Interviewer: What chemical problem does this site on thioredoxin domain-containing protein 17 pose for an antibody?

Designer: The surface is largely helical and mixes prolines and aliphatic side chains with charges of both signs. An antibody has to cover the nonpolar parts while giving nearby charges a partner or access to water. Every structure and binding outcome here comes from computation, not measurement.

Interviewer: These are the starting sequences, with each chain numbered sequentially, not by an antibody scheme.

Target: MASCEEVSVSGYAEFTSAVRRLQGREIFALFSGSKDAGGESWCPDCVAAEPVVRSALNTLPEGAVFIYCQVGDRAYWKNKDNEFRKQLQLTAVPTLLKYGSPQKLVEEECLKPELVSMLFSED

Starting Fv: VH: QVQLQQSGAELVKPGASVKLSCKASGYEFTDYKTYWVKQRPGQGLEWIGEIRPEDGATNFNEKFKSKATLTVDKSSSTAYMQLSSLTSEDSAVYYCTRGPPFDYWGQGTLVTVSA VL: DIQMTQSPASLSVSVGETVTITCRASENVHKSVAWYQQKQGKSPQLLVYATDILMDGVPSRFSGSGSGTQYSLKINSLQSEDFGSYYCQHSWKIPWTFGGGTKLEIK

Co-folded model of the target and the binder:
């Protein structure tokens, strides 16, 4: 069983810093509505998707990095001018993607285990 | 506390229409799709269709596409299903649920179509 | 449409026994399978989704497994509250369909 490096970030600035620091690595990122004081994301699809994505992390390529990115609270995300929508062209949470590639899963797609493992395995 | 409160039982005649309601509380209604499921007495479950409250977009089981019309009222956090041209085959309990996955269900509304 | 063939249709067992309910899909459903429990006169309650993700509050004696076209719900050491009907359901592509159900009764 392969272990993967995981980086947790919150907000756009931390995400871009992490990506810059990890330059040259294969990066897979899950963008999720931020967790509230109770420890659960405001985004229902994000709540359901996280266990599915985490159960598939063992299918990541050797040396890849998984970034868990909390995008912000509901008000921030619903603002159509937020940095994630503008700079990364994200349209929804959850979004699971391979950074630097057009390959991504959005919303309910992130709840489908074999789509997740297919994204992680490059085939 | 998440709750889906459905409207009361309906006794209707063949050929009529009925409109069922499903009022959501305890969660942000527009963050979940609302789904409708049919269960005939003593039988299994059939998925009817879904509606996204944010924009009213729907998807249907083709079997029900001409039978059911789905709408929402965002201001009251209420989903509706209208069943048209009722026959005895439409006698069932109808559930609303949210998802995916279907983690909370309404209590069901019994519709009886009596000739 | 993808058919979900569930077996057995009914099962009479005693408290403390271990039960396996199976569901066969007519084509690959890619682990997009959920399991529900329904008590008499009540609405369904989600137990498992994505084949093996257990919902919060569901006892660990419940477990899901499977891949491709073959899926199972296992209940170890049955308790009196576990009797009722069980349904599988795929969510791979529209229409989402349910298995025919398994009625689990006290022997």
């Amino acid at each position: 069983m392969a272990s993967c490096e995981e980086v947790s970030v919150s907000g756009y600035a931390e995400f871009t810093s992490a990506v810059r620091r990890l330059q040259g690595r294969e990066i897979f990122a899950l963008f999720s509505g931020s967790k509230d004081a109770g420890g659960e994301s405001w985004c229902p699809d994000c709540v359901a998707a996280e266990p599915v994505v985490r159960s598939a992390l063992n299918t990541l390529p050797e040396g890849a990095v998984f970034i868990y990115c909390q995008v912000g609270d509901r008000a921030y995300w619903k603002n159509k001018d937020n940095e994630f929508r503008k700079q990364l062209q994200l349209t929804a949470v959850p979004t699971l993607l391979k950074y630097g590639s057009p390959q991504k899963l959005v919303e309910e797609e992130c709840l489908k285990p074999e789509l997740v493992s297919m994204l992680f395995s490059e085939d | 506390q998440v709750q889906l409160q459905q409207s009361g039982a309906e006794l209707v005649k063949p050929g009529a229409s009925v409109k069922l309601s499903c009022k959501a509380s305890g969660y942000e209604f527009t963050d979940y799709k609302t789904y409708w499921v049919k269960q005939r007495p003593g039988q299994g479950l059939e998925w009817i269709g879904e509606i996204r409250p944010e924009d009213g977009a729907t998807n249907f089981n083709e079997k029900f596409k001409s039978k059911a019309t789905l709408t929402v009222d965002k201001s009251s956090s209420t989903a509706y299903m209208q069943l048209s041209s009722l026959t005895s085959e439409d006698s069932a309990v109808y559930y609303c649920t949210r998802g995916p996955p279907f983690d909370y269900w309404g209590q069901g509304t019994l519709v009886t179509v009596s000739a | 449409d993808i058919q979900m063939t569930q077996s057995p249709a009914s099962l009479s067992v005693s408290v403390g026994e271990t039960v396996t309910i199976t569901c066969r899909a007519s084509e690959n459903v890619h682990k997009s399978v959920a399991w529900y429990q329904q008590k008499q006169g009540k609405s369904p309650q989600l137990l498992v989704y994505a084949t093996d993700i257990l919902m919060d509050g569901v006892p660990s004696r419940f477990s899901g497994s499977g891949s491709g076209t073959q899926y199972s719900l296992k209940i170890n050491s049955l308790q009196s509250e576990d009797f009722g009907s069980y349904y599988c359901q795929h969510s791979w592509k529209i229409p989402w369909t349910f298995g025919g159900g398994t009625k689990l009764e006290i022997k």

The first step is light-chain p.Ala50Val/p.Trp92Tyr. What happens?

Designer: Light-chain Ala50 rests against target Pro113. Light-chain Trp92 lies on target Lys112 and Leu115, and its backbone hydrogen-bonds to that lysine. The pair is predicted to impair binding severely. No reliable binding geometry emerges, so I can't describe new contacts. Valine may crowd the proline, or tyrosine may cover less than tryptophan, but their effects can't be separated.

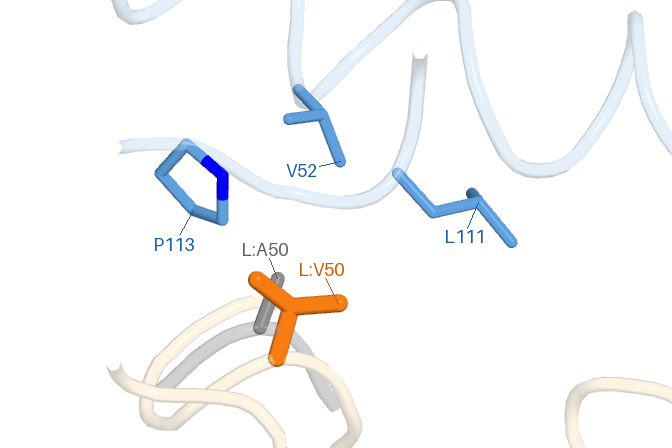
Light-chain p.Ala50Val is shown with target Val52, Leu111 and Pro113, the old side chain in gray, the new in orange and target residues in blue. In every panel, a dashed line is a polar contact in that particular model; the description keeps to bonds found in a majority of the models.

Interviewer: What about light-chain p.Ile53Val?

Designer: This CDR-L2 isoleucine leans on target Pro51. With valine, predicted binding is reduced. The shorter side chain keeps no consistent contact with the target, which suggests that isoleucine's extra carbon supplies the necessary reach.

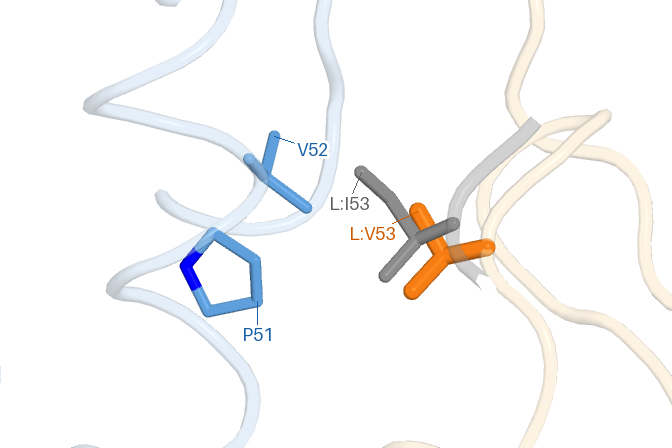
Light-chain p.Ile53Val appears beside target Pro51 and Val52.

Interviewer: How does light-chain p.Ser32Gly fare?

Designer: The serine, in CDR-L1, only grazes target Lys112 and Pro113. The swap is predicted to destabilize the complex greatly, and the antibody's placement becomes uncertain. Such faint contacts don't explain the loss. Serine may fit a tight space and support the loop's shape, which flexible glycine could loosen.

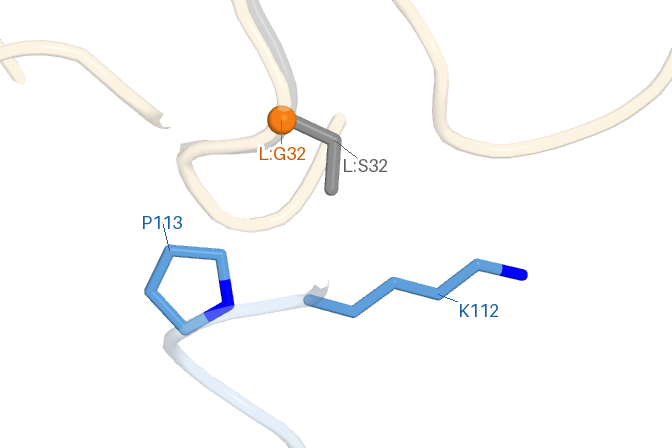
Light-chain p.Ser32Gly is drawn with target Lys112 and Pro113.

Interviewer: And heavy-chain p.Asp55Thr?

Designer: This CDR-H2 aspartate has no lasting contact with the target. Predicted binding is essentially unchanged, so the starting design remains the running best. Threonine doesn't engage the target either. Elsewhere, heavy-chain Asp31 loses its packing against target Pro44, and heavy-chain Glu50 no longer sits near the like charge of target Glu108. Those shifts may be minor or may cancel.

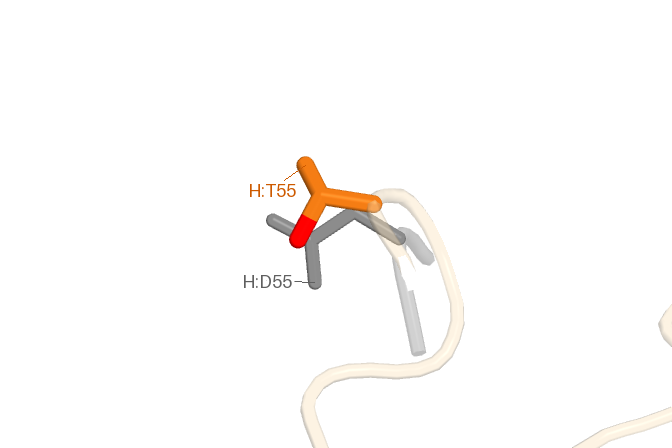
Heavy-chain p.Asp55Thr is shown with no target residue near enough to draw.

Interviewer: What does heavy-chain p.Glu28Gly do?

Designer: The glutamate, in CDR-H1, lies against target Arg74 and forms a salt bridge with it. Replacing it is predicted to impair binding. Glycine has no persistent hold on the target, so the likely cost is the loss of both charge pairing and packing.

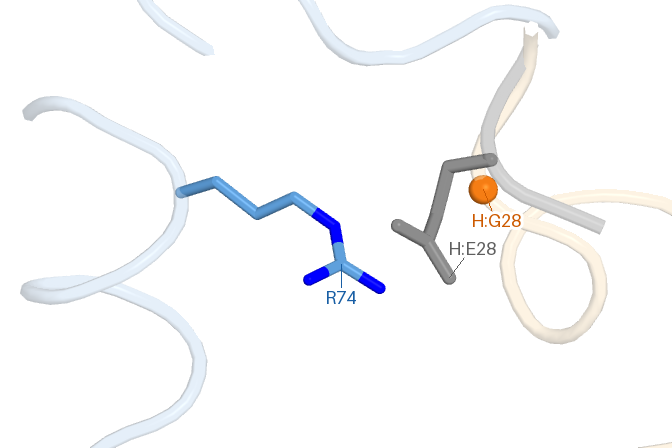
Heavy-chain p.Glu28Gly appears with target Arg74.

Interviewer: Next is heavy-chain p.Thr30Glu/p.Asp55Thr. How does that compare?

Designer: Heavy-chain Thr30 hydrogen-bonds to target Arg74, while heavy-chain Asp55 has no regular partner on the target. Together the swaps are predicted to improve binding, and both enter the running best.

Neither new residue makes a steady target contact. Light-chain Ile53 gains packing against target Val52, and heavy-chain Glu50 again ceases to be close to target Glu108. Since p.Asp55Thr alone is neutral, the gain probably involves the new glutamate, by itself or in combination. Negative charge in the neighborhood of target Arg74 could help at a distance, but the contacts don't settle it.

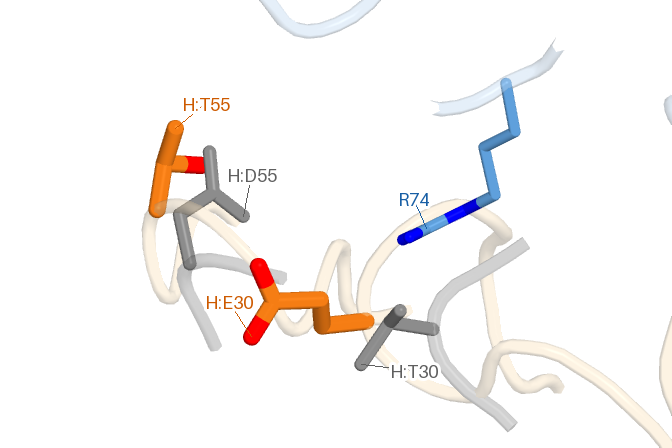
Heavy-chain p.Thr30Glu/p.Asp55Thr is shown with target Arg74.

Interviewer: What comes of light-chain p.Lys31Leu/p.Ser32Tyr?

Designer: Light-chain Lys31 lies along target Pro113 and Glu114, and the neighboring serine brushes target Lys112 and Pro113. Predicted binding is sharply reduced, with no dependable model of the complex. Leucine removes a positive charge near a glutamate, and tyrosine puts a large ring where room may be scarce. Either could be responsible.

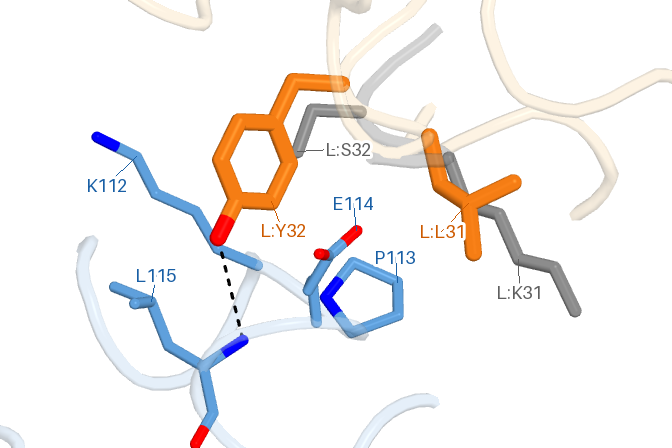
Light-chain p.Lys31Leu/p.Ser32Tyr is drawn with target Lys112, Pro113, Glu114 and Leu115.

Interviewer: How about heavy-chain p.Tyr32Asn with light-chain p.Trp92Tyr?

Designer: Heavy-chain Tyr32 sits against target Pro44, and light-chain Trp92 covers target Lys112 and Leu115. This step is predicted to destabilize the complex markedly. The asparagine only skims target Pro44 and Asp45. The new light-chain tyrosine keeps the backbone hydrogen bond to target Lys112 but loses the tryptophan's packing. Both steps containing p.Trp92Tyr fare badly, which hints that the broad indole ring matters, though neither isolates it.

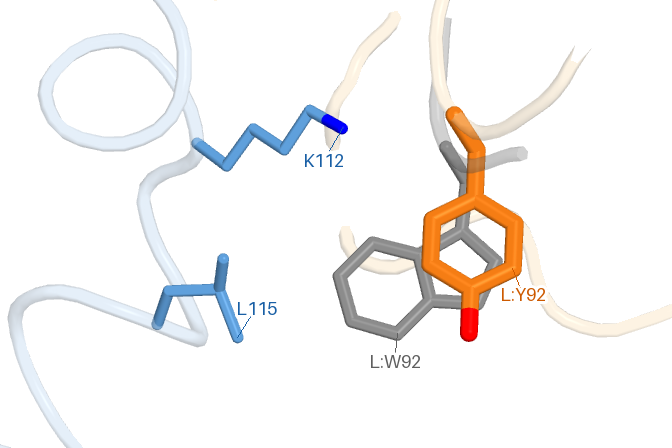
Light-chain p.Trp92Tyr appears beside target Lys112 and Leu115.

Interviewer: And light-chain p.Lys31Asn/p.Tyr49Met?

Designer: The lysine contacts target Pro113 and Glu114. The tyrosine, a framework residue, presses on target Ala48 and hydrogen-bonds to its backbone. The swaps are predicted to impair binding heavily, leaving the docking too uncertain to read. Methionine has no hydroxyl to donate that hydrogen bond, and asparagine lacks lysine's length and charge, so both are plausible causes.

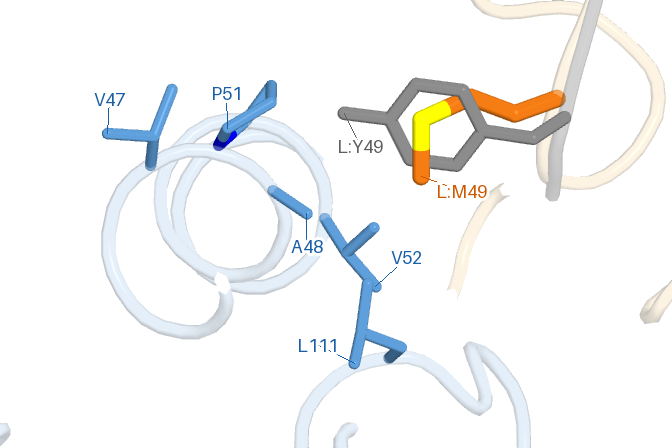
Light-chain p.Tyr49Met is shown among target Val47, Ala48, Pro51, Val52 and Leu111.

Interviewer: What happens with light-chain p.Ser32Leu?

Designer: This is again the serine at the edge of target Lys112 and Pro113. Predicted binding is greatly reduced, and no trustworthy arrangement results. Glycine and leucine each do badly alone, as does tyrosine in a pair. I infer that the position suits a small polar side chain, perhaps for reasons of loop structure as well as space.

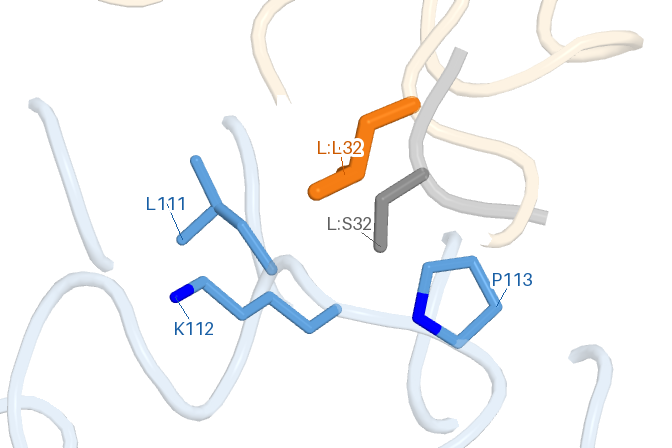
Light-chain p.Ser32Leu is drawn with target Leu111, Lys112 and Pro113.

Interviewer: What about heavy-chain p.Pro101Ile?

Designer: This CDR-H3 proline makes only glancing contact with target Ala48 and Leu111. The swap is predicted to stabilize the complex and joins the running best. Isoleucine settles against target Ala48, while neighboring heavy-chain Pro100 gains packing with target Pro44 and Asp45. The larger nonpolar side chain probably fills space over the alanine, and removing proline's backbone restraint may let the loop sit closer.

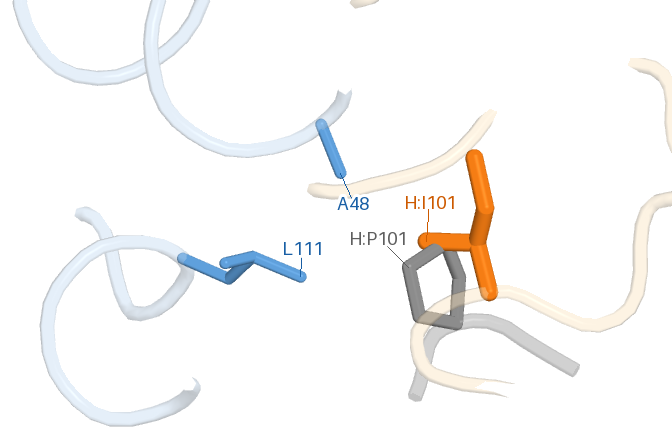
Heavy-chain p.Pro101Ile appears with target Ala48 and Leu111.

Interviewer: How does heavy-chain p.Tyr35Trp fare alongside light-chain p.Tyr49Arg?

Designer: In the running best, heavy-chain Tyr35 hydrogen-bonds to target Glu108, and light-chain Tyr49 holds target Ala48. The combination is predicted to impair binding. Tryptophan makes no sustained target contact, whereas arginine preserves both the packing and the hydrogen bond to the alanine's backbone. Heavy-chain Arg52 gains a salt bridge to target Glu108, apparently without making up the difference. The cost could come from the lost heavy-chain hydrogen bond or from placing arginine's charge by a nonpolar patch.

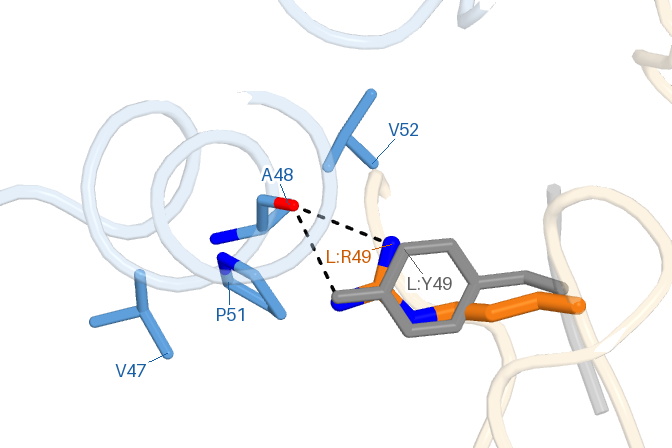
Light-chain p.Tyr49Arg is shown with target Val47, Ala48, Pro51 and Val52.

Interviewer: What does heavy-chain p.Tyr32Ser do?

Designer: It replaces the ring that rests on target Pro44. Predicted binding is improved, and this becomes the running best. Serine scarcely reaches that proline, but heavy-chain Arg98 now packs against it, while heavy-chain Pro100 gives up that contact. The smaller residue may make room for CDR-H3 to fit differently. The ring seems dispensable here, which adds to my suspicion of light-chain p.Trp92Tyr in the earlier pairing, although the replacement and background differ.

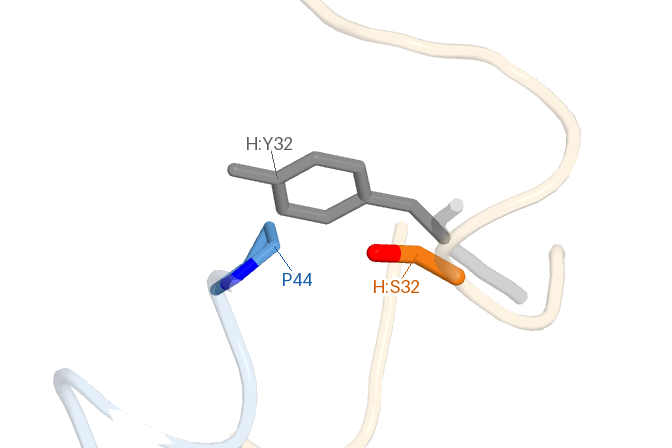
Heavy-chain p.Tyr32Ser is drawn beside target Pro44.

Interviewer: And light-chain p.His30Arg?

Designer: This CDR-L1 histidine touches target Glu114 and hydrogen-bonds to it. Predicted binding stays about level, so the swap isn't kept. Arginine retains the packing but loses the hydrogen bond, and no salt bridge appears. General attraction to the glutamate may offset the lost bond.

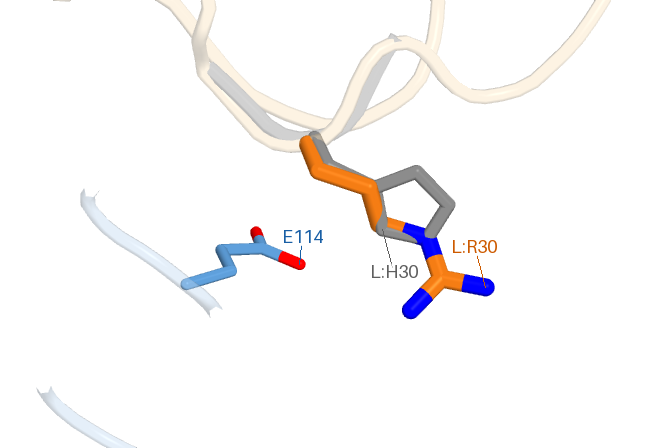
Light-chain p.His30Arg appears with target Glu114.

Interviewer: How about light-chain p.Ser91Gly?

Designer: The serine, in CDR-L3, has marginal contact with target Lys112. Predicted binding is effectively unchanged, and the running best keeps serine. Glycine's contact is just as slight, suggesting that this side chain adds little to the interface.

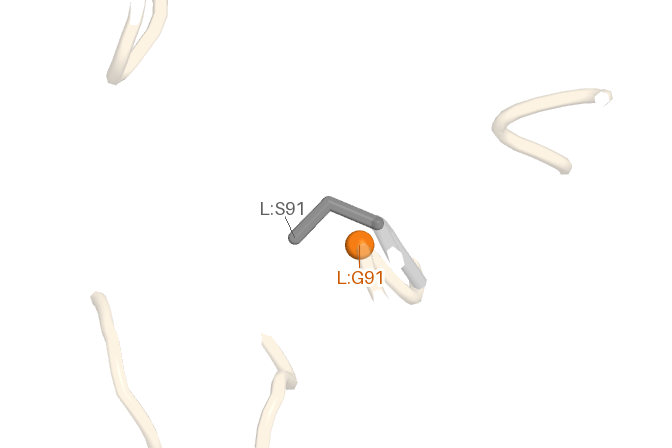
Light-chain p.Ser91Gly is shown without target residues, none being close enough to draw.

Interviewer: Which design is best overall?

Designer: The one carrying heavy-chain p.Thr30Glu/p.Tyr32Ser/p.Asp55Thr/p.Pro101Ile and the original light chain. Its predicted binding is greatly improved over the start, and its interface is modelled with confidence.

Final Fv: VH: QVQLQQSGAELVKPGASVKLSCKASGYEFEDSKTYWVKQRPGQGLEWIGEIRPETGATNFNEKFKSKATLTVDKSSSTAYMQLSSLTSEDSAVYYCTRGPIFDYWGQGTLVTVSA VL: DIQMTQSPASLSVSVGETVTITCRASENVHKSVAWYQQKQGKSPQLLVYATDILMDGVPSRFSGSGSGTQYSLKINSLQSEDFGSYYCQHSWKIPWTFGGGTKLEIK

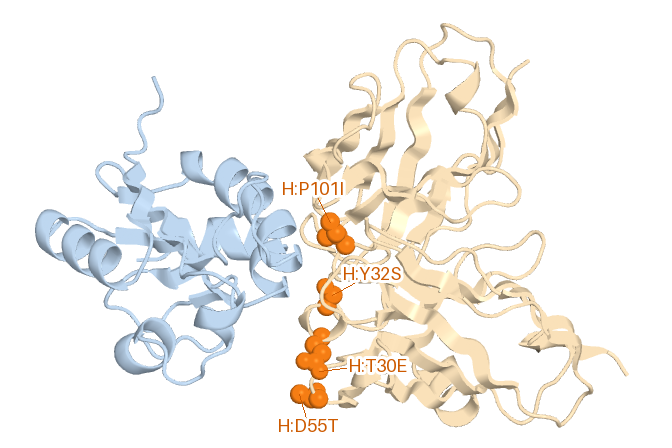
The whole final complex is shown with the target in pale blue, the antibody in pale orange and side chains that differ from the start as orange spheres.

Interviewer: So what does this target want from a binder?

Designer: The predictions favor close nonpolar packing flanked by matched charges. On the heavy chain, that means acidic Glu28 and Asp31 facing target Arg74, with the aspartate also reaching target Lys78. Basic heavy-chain Lys33 and Arg52 pair with target Glu108 and Glu107, respectively, though of these charged residues only heavy-chain Glu28 is tested by a swap. Heavy-chain Ile101 supplies aliphatic bulk over target Ala48, and a small serine at heavy-chain position 32 goes with heavy-chain Arg98 covering target Pro44.

On the light chain, they favor Tyr49 and the full reach of Ile53 across target Ala48, Pro51 and Val52. Light-chain His30, Lys31, the small Ala50 and the broad Trp92 cover the target stretch from Lys112 to Leu115, although much of that evidence comes from paired swaps.

They disfavor removing the acid at heavy-chain position 28, shortening light-chain Ile53, and either stripping or enlarging the side chain of light-chain Ser32, however faint its contact with the target looks.